Side-chain swaps in an antibody against a Comamonadaceae carrier domain

The surface covered by this antibody Fv was mostly helical, with nonpolar side chains lying among serines and glutamates and further charged residues in nearby loops. It belonged to a carrier domain-containing protein from Comamonadaceae, and the sequence may represent just one domain.

Target: MPQVRALIASVLRIDPAQVRDEDTSETLQNWDSLSSAMLASEIEIVHDITLDDSEIEQITSVRAVRELLARHGLSM

Starting antibody: VH: EVQLVESGGGLVQPGGSLRLSCAASGFTISDFWMSWVRQAPGKGLEWVANIYPVLGAKYYLDSLKGRFTISRDNAKNSLYLQMNSLRAEDTAVYYCARLIVYYRVDGDPWGQGTLVTVSS VL: DIQMTQSPSSLSASVGDRVTITCRASQGIKNYLAWYQQKPGKAPKLLLYAASNLHSGVPSRFSGSGSGTDFTLTISSLQPEDFATYYCQQARSAKFTFGQGTKVEIK

All structures and changes in binding described here were computed predictions, with nothing measured at the bench. Antibody residues are marked HC (heavy chain) or LC (light chain), and unmarked residues belong to the target. Numbering is sequential along each chain. Each mutant was made from, and compared with, the best design so far, called the working design.

HC Y52F underperformed the starting antibody in silico. The CDR-H2 tyrosine had rested against Leu7, Glu42 and Val46. The mutant could not be placed reliably on the target, but since phenylalanine lacks only the hydroxyl, that group probably mattered.

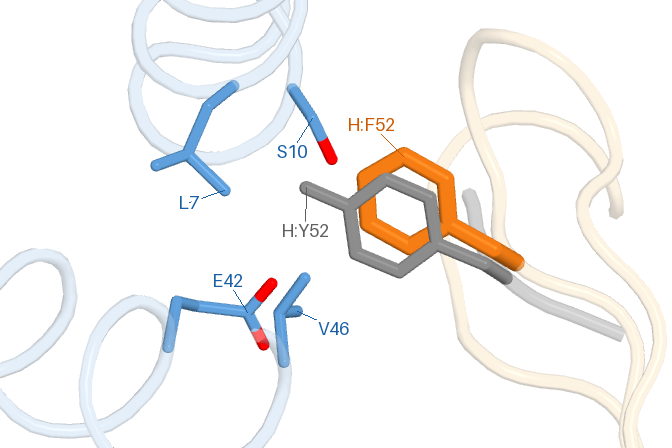
HC Y52F, overlaid on the earlier pose near Leu7, Glu42 and Val46, with the old side chain gray, the new one orange and target residues blue. The close-ups each come from a single predicted structure, whose polar contacts are dashed; a bond that most other predictions lack is treated as absent in the text.

HC F32L + HC Y59R + LC R92Q also underperformed. HC Phe32 had lain against Arg13, while HC Tyr59 only grazed Val46. LC Arg92 had formed a salt bridge with Asp48 and hydrogen bonds to Thr50 and the backbone of Glu44 and Ile49. The new pose was uncertain, and no single swap could be blamed.

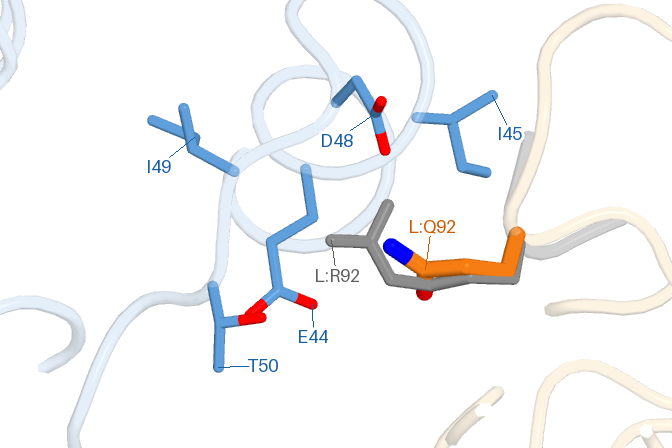
LC R92Q, overlaid on the earlier pose beside Glu44, Asp48, Ile49 and Thr50.

HC P53H + LC K30R + LC A91M outperformed the start in silico and became the working design. Where proline had brushed Ser10, HC His53 hydrogen-bonded to Ser10 and Glu42. LC Arg30 kept the lysine's salt bridge to Glu44 and added a hydrogen bond to the Leu51 backbone. LC Met91, like alanine, scarcely reached Ile45. The new hydrogen bonds offered a plausible explanation, though the swaps were not separated.

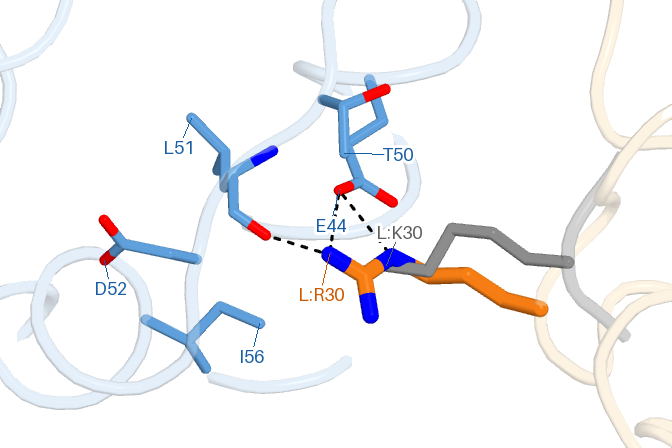
LC K30R with Glu44, Thr50, Leu51 and Asp52.

With LC R92F, the mutant underperformed by a wide margin. Phenylalanine could not supply the arginine's hydrogen bonds to Thr50 and the backbone of Glu44 and Ile49. No dependable pose emerged, but the result suggested that this CDR-L3 position needed a hydrogen-bond donor.

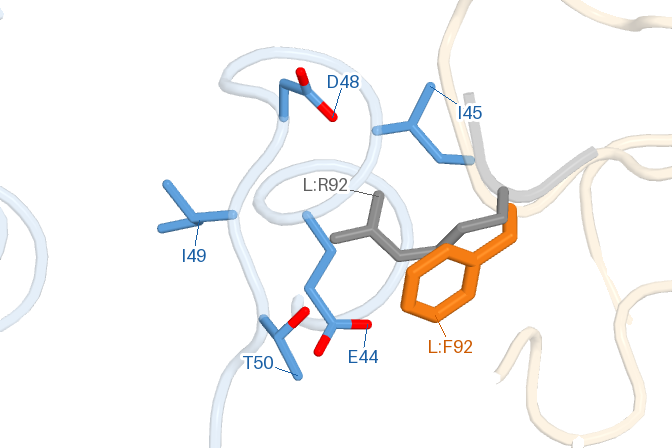
LC R92F beside Glu44, Asp48, Ile49 and Thr50.

LC A94S underperformed the working design. Alanine and serine each made only glancing contact with Ile45, and HC Tyr52 gained packing against Leu7, so the contacts did not explain the decline.

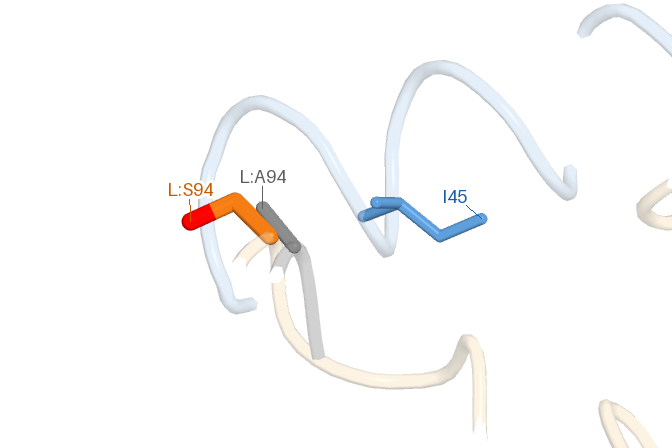
LC A94S next to Ile45.

The pair HC Y102W + LC M91I underperformed as well. In CDR-H3, the tyrosine had covered Leu34, Ala37 and Ser41, whereas tryptophan met Met38 and Ser41, hydrogen-bonding to the serine. LC residue 91 stayed marginal to Ile45. The new bond may not have repaid the lost packing, although either swap could have been responsible.

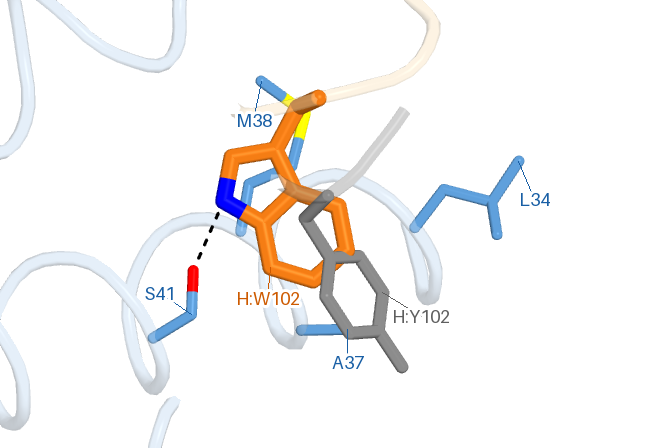
HC Y102W among Leu34, Ala37, Met38 and Ser41.

HC L55Y + HC I100E outperformed in silico, and both swaps were carried forward. HC Tyr55 extended the leucine's contact with Gln3 to Val46 and His47. HC Glu100 just reached Arg13, where isoleucine had made no lasting target contact, and HC Arg104 gained packing on Met38. Broader coverage or the approach of opposite charges could have helped.

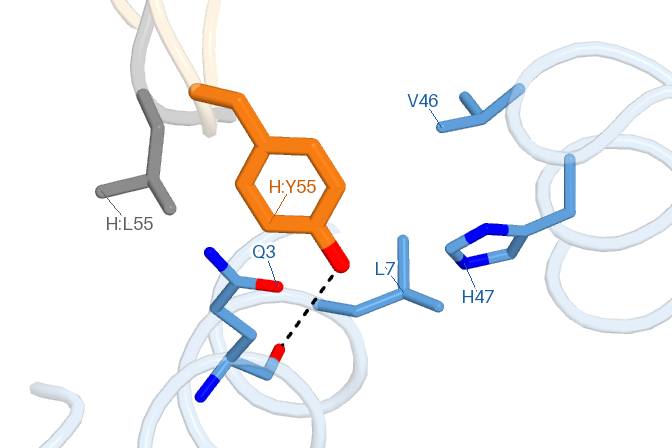
HC L55Y with Gln3, Leu7, Val46 and His47.

On its own, HC D31F outperformed the working design and was kept. The CDR-H1 aspartate had only skimmed Ser10 and Arg13, while phenylalanine settled against both. An acid might seem the natural partner for arginine, but arginine also offers a flat face and an aliphatic stem, which probably suited the ring.

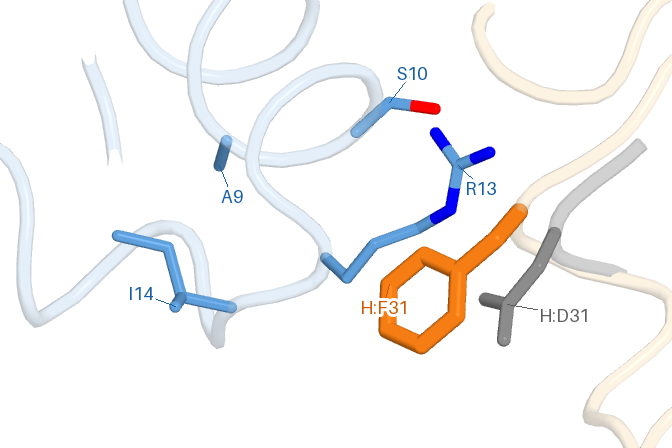
HC D31F near Ala9, Ser10, Arg13 and Ile14.

HC E100Q + HC R104S underperformed in silico. In the working design, HC Glu100 now formed a salt bridge with Arg13, while HC Arg104 paired with Asp32, leaned on Leu34 and hydrogen-bonded to Ser35. Glutamine merely grazed Arg13 and Met38, and serine had no consistent partner. Losing either charge pair, or both, was a likely cost.

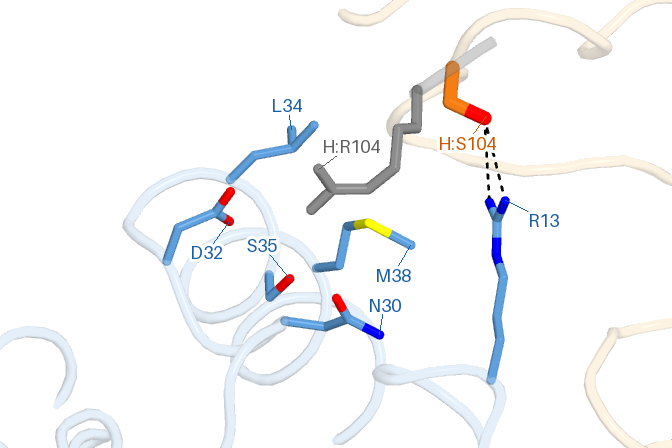
HC R104S with Arg13, Asp32, Leu34 and Ser35.

The mutant HC F31L + HC Y102N underperformed heavily. Leucine lost the ring's packing against Ser10 and Arg13. Asparagine replaced the tyrosine's coverage of Leu34, Ala37 and Met38 with faint contacts to Met38 and Ser41, and HC Arg104 lost its bonds to Asp32 and Ser35. The smaller side chains apparently could not fill these sites, though their separate costs were unknown.

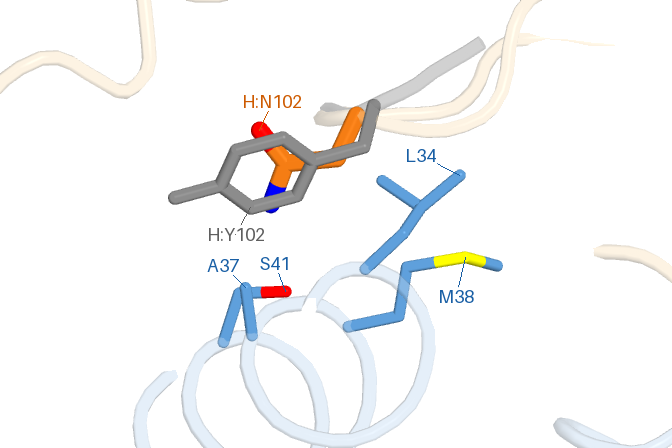
HC Y102N beside Leu34, Ala37, Met38 and Ser41.

HC V54S + HC Y55W + HC V101A likewise underperformed by a large margin. HC Val54 had fitted against Ala6 and Leu7, and HC Val101 against Ser41, but their replacements hardly touched the target. Tryptophan retained Gln3 and Val46 and added Met76. That extra reach seemingly could not offset the lost valine packing and a broken salt bridge between HC Arg104 and Asp32.

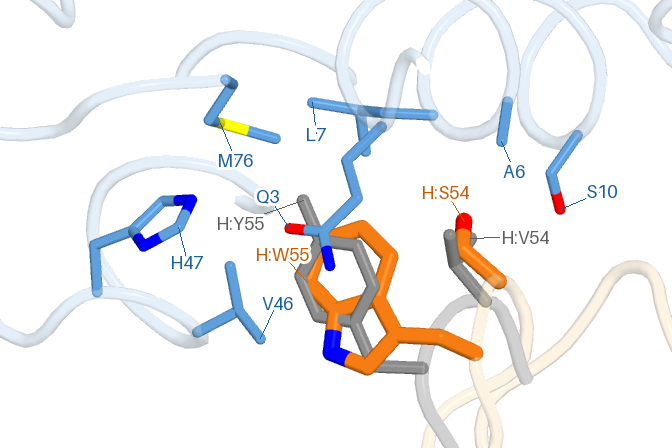
HC Y55W + HC V54S with Gln3, Ala6, Leu7, Val46 and Met76.

In silico, HC Y102K + HC R104K + LC Y32L greatly underperformed. HC Lys102 formed a salt bridge with Glu42 but left the nonpolar patch that tyrosine had covered. HC Lys104 held none of the arginine's contacts despite sharing its charge. LC Leu32 lost the tyrosine's packing on Ser41 and Glu44 and its hydrogen bond to Glu44. Taken together, the changes suggested that charge could not substitute for shape and hydrogen-bond geometry.

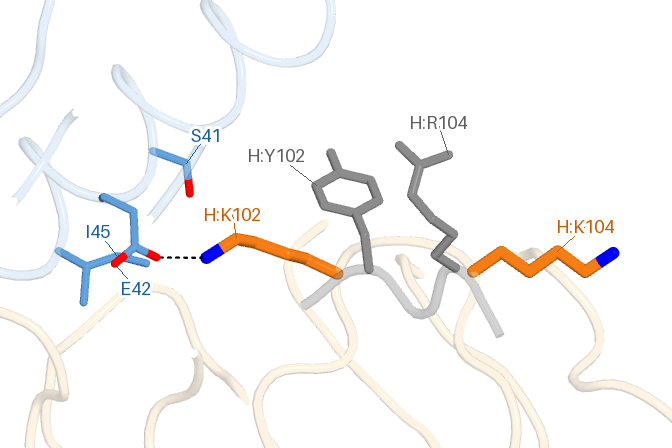
HC Y102K + HC R104K near Ser41, Glu42 and Ile45, with the old binder overlaid on the new pose.

The reversion HC Y55L performed about level with the working design, which kept its tyrosine. Leucine gave up the packing on Gln3 and Val46. Elsewhere, the HC Phe31 backbone gained a hydrogen bond to Ser10, and LC Arg92 lost its bond to Thr50. The ring therefore seemed dispensable here, hinting that HC I100E had mattered more in the earlier pair.

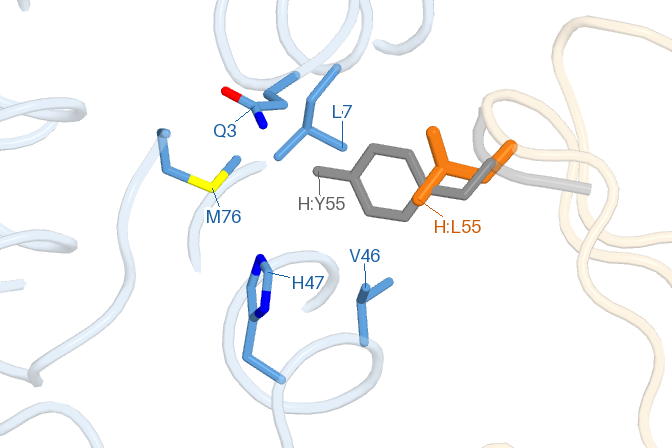
HC Y55L near Gln3, Val46, His47 and Met76.

HC S30D + HC V101A + LC Y32F underperformed severely. Aspartate lost the serine's slight touch on Ser10, and alanine again gave up packing on Ser41. LC Phe32 still met Ser41 but no longer packed against or hydrogen-bonded to Glu44. HC Arg104 also left Asp32 and lay near the like-charged Arg13. Any of these changes could have contributed.

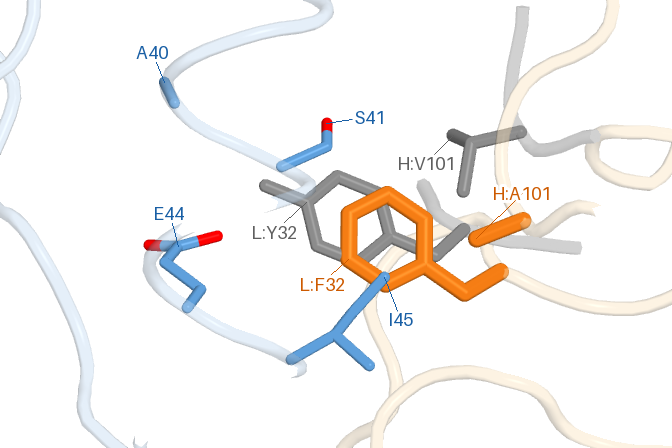
LC Y32F + HC V101A with Ala40, Ser41, Glu44 and Ile45.

HC V54I + HC Y102S + HC R104I strongly underperformed in silico. HC Ile54 kept Ala6 and Leu7 and added Ser10, but HC Ser102 only skimmed the helix, and HC Ile104 lost the links to Asp32, Leu34 and Ser35. Although HC Tyr103 picked up Leu34 and Met38, the CDR-H3 losses seemed the likelier cause.

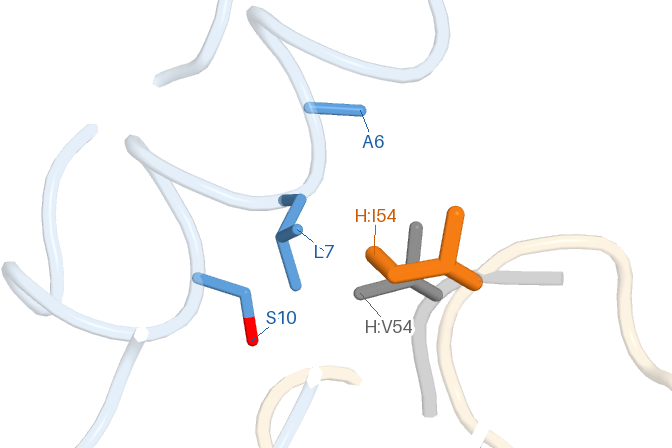
HC V54I beside Ala6, Leu7 and Ser10.

The best design overall carried HC D31F + HC P53H + HC L55Y + HC I100E + LC K30R + LC A91M. It far outperformed the starting antibody in silico, and its interface was predicted with confidence.

Final antibody: VH: EVQLVESGGGLVQPGGSLRLSCAASGFTISFFWMSWVRQAPGKGLEWVANIYHVYGAKYYLDSLKGRFTISRDNAKNSLYLQMNSLRAEDTAVYYCARLEVYYRVDGDPWGQGTLVTVSS VL: DIQMTQSPSSLSASVGDRVTITCRASQGIRNYLAWYQQKPGKAPKLLLYAASNLHSGVPSRFSGSGSGTDFTLTISSLQPEDFATYYCQQMRSAKFTFGQGTKVEIK

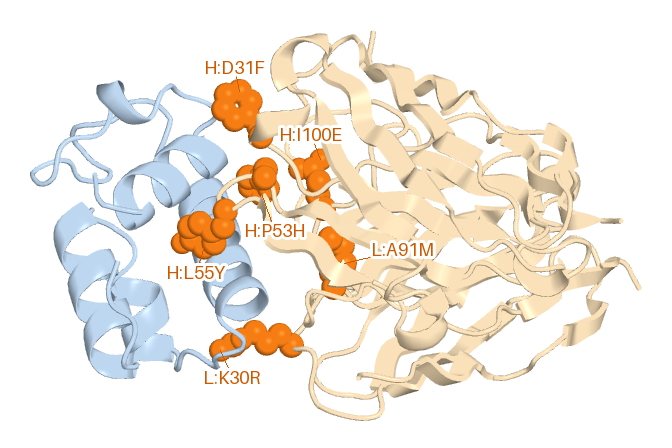
The whole final complex, with the target pale blue, the antibody pale orange and side chains that differ from the start as orange spheres.

The clearest preferences came from single swaps. The predictions favored phenylalanine at HC 31 against Ser10 and Arg13, tyrosine at HC 52 with its hydroxyl available to Glu42, and arginine at LC 92 bonding to Thr50 and nearby backbone. They also preferred alanine to serine at LC 94, while HC 55 accepted tyrosine or leucine.

With less certainty, because the swaps came in groups, the predictions favored matched polar partners: HC His53 for Ser10 and Glu42, HC Glu100 for Arg13, HC Arg104 for Asp32, and LC Arg30 and LC Tyr32 for Glu44. They also favored packing by HC Val54 on Ala6 and Leu7, HC Val101 on Ser41, and HC Tyr102 across Leu34, Ala37 and Met38. HC Trp33 contacted Glu42, Ile45 and Val46 but was never varied. The predictions disfavored shrinking the CDR-H3 contact residues, removing tyrosine hydroxyls beside the target's glutamates, and replacing the arginines that gripped its loops.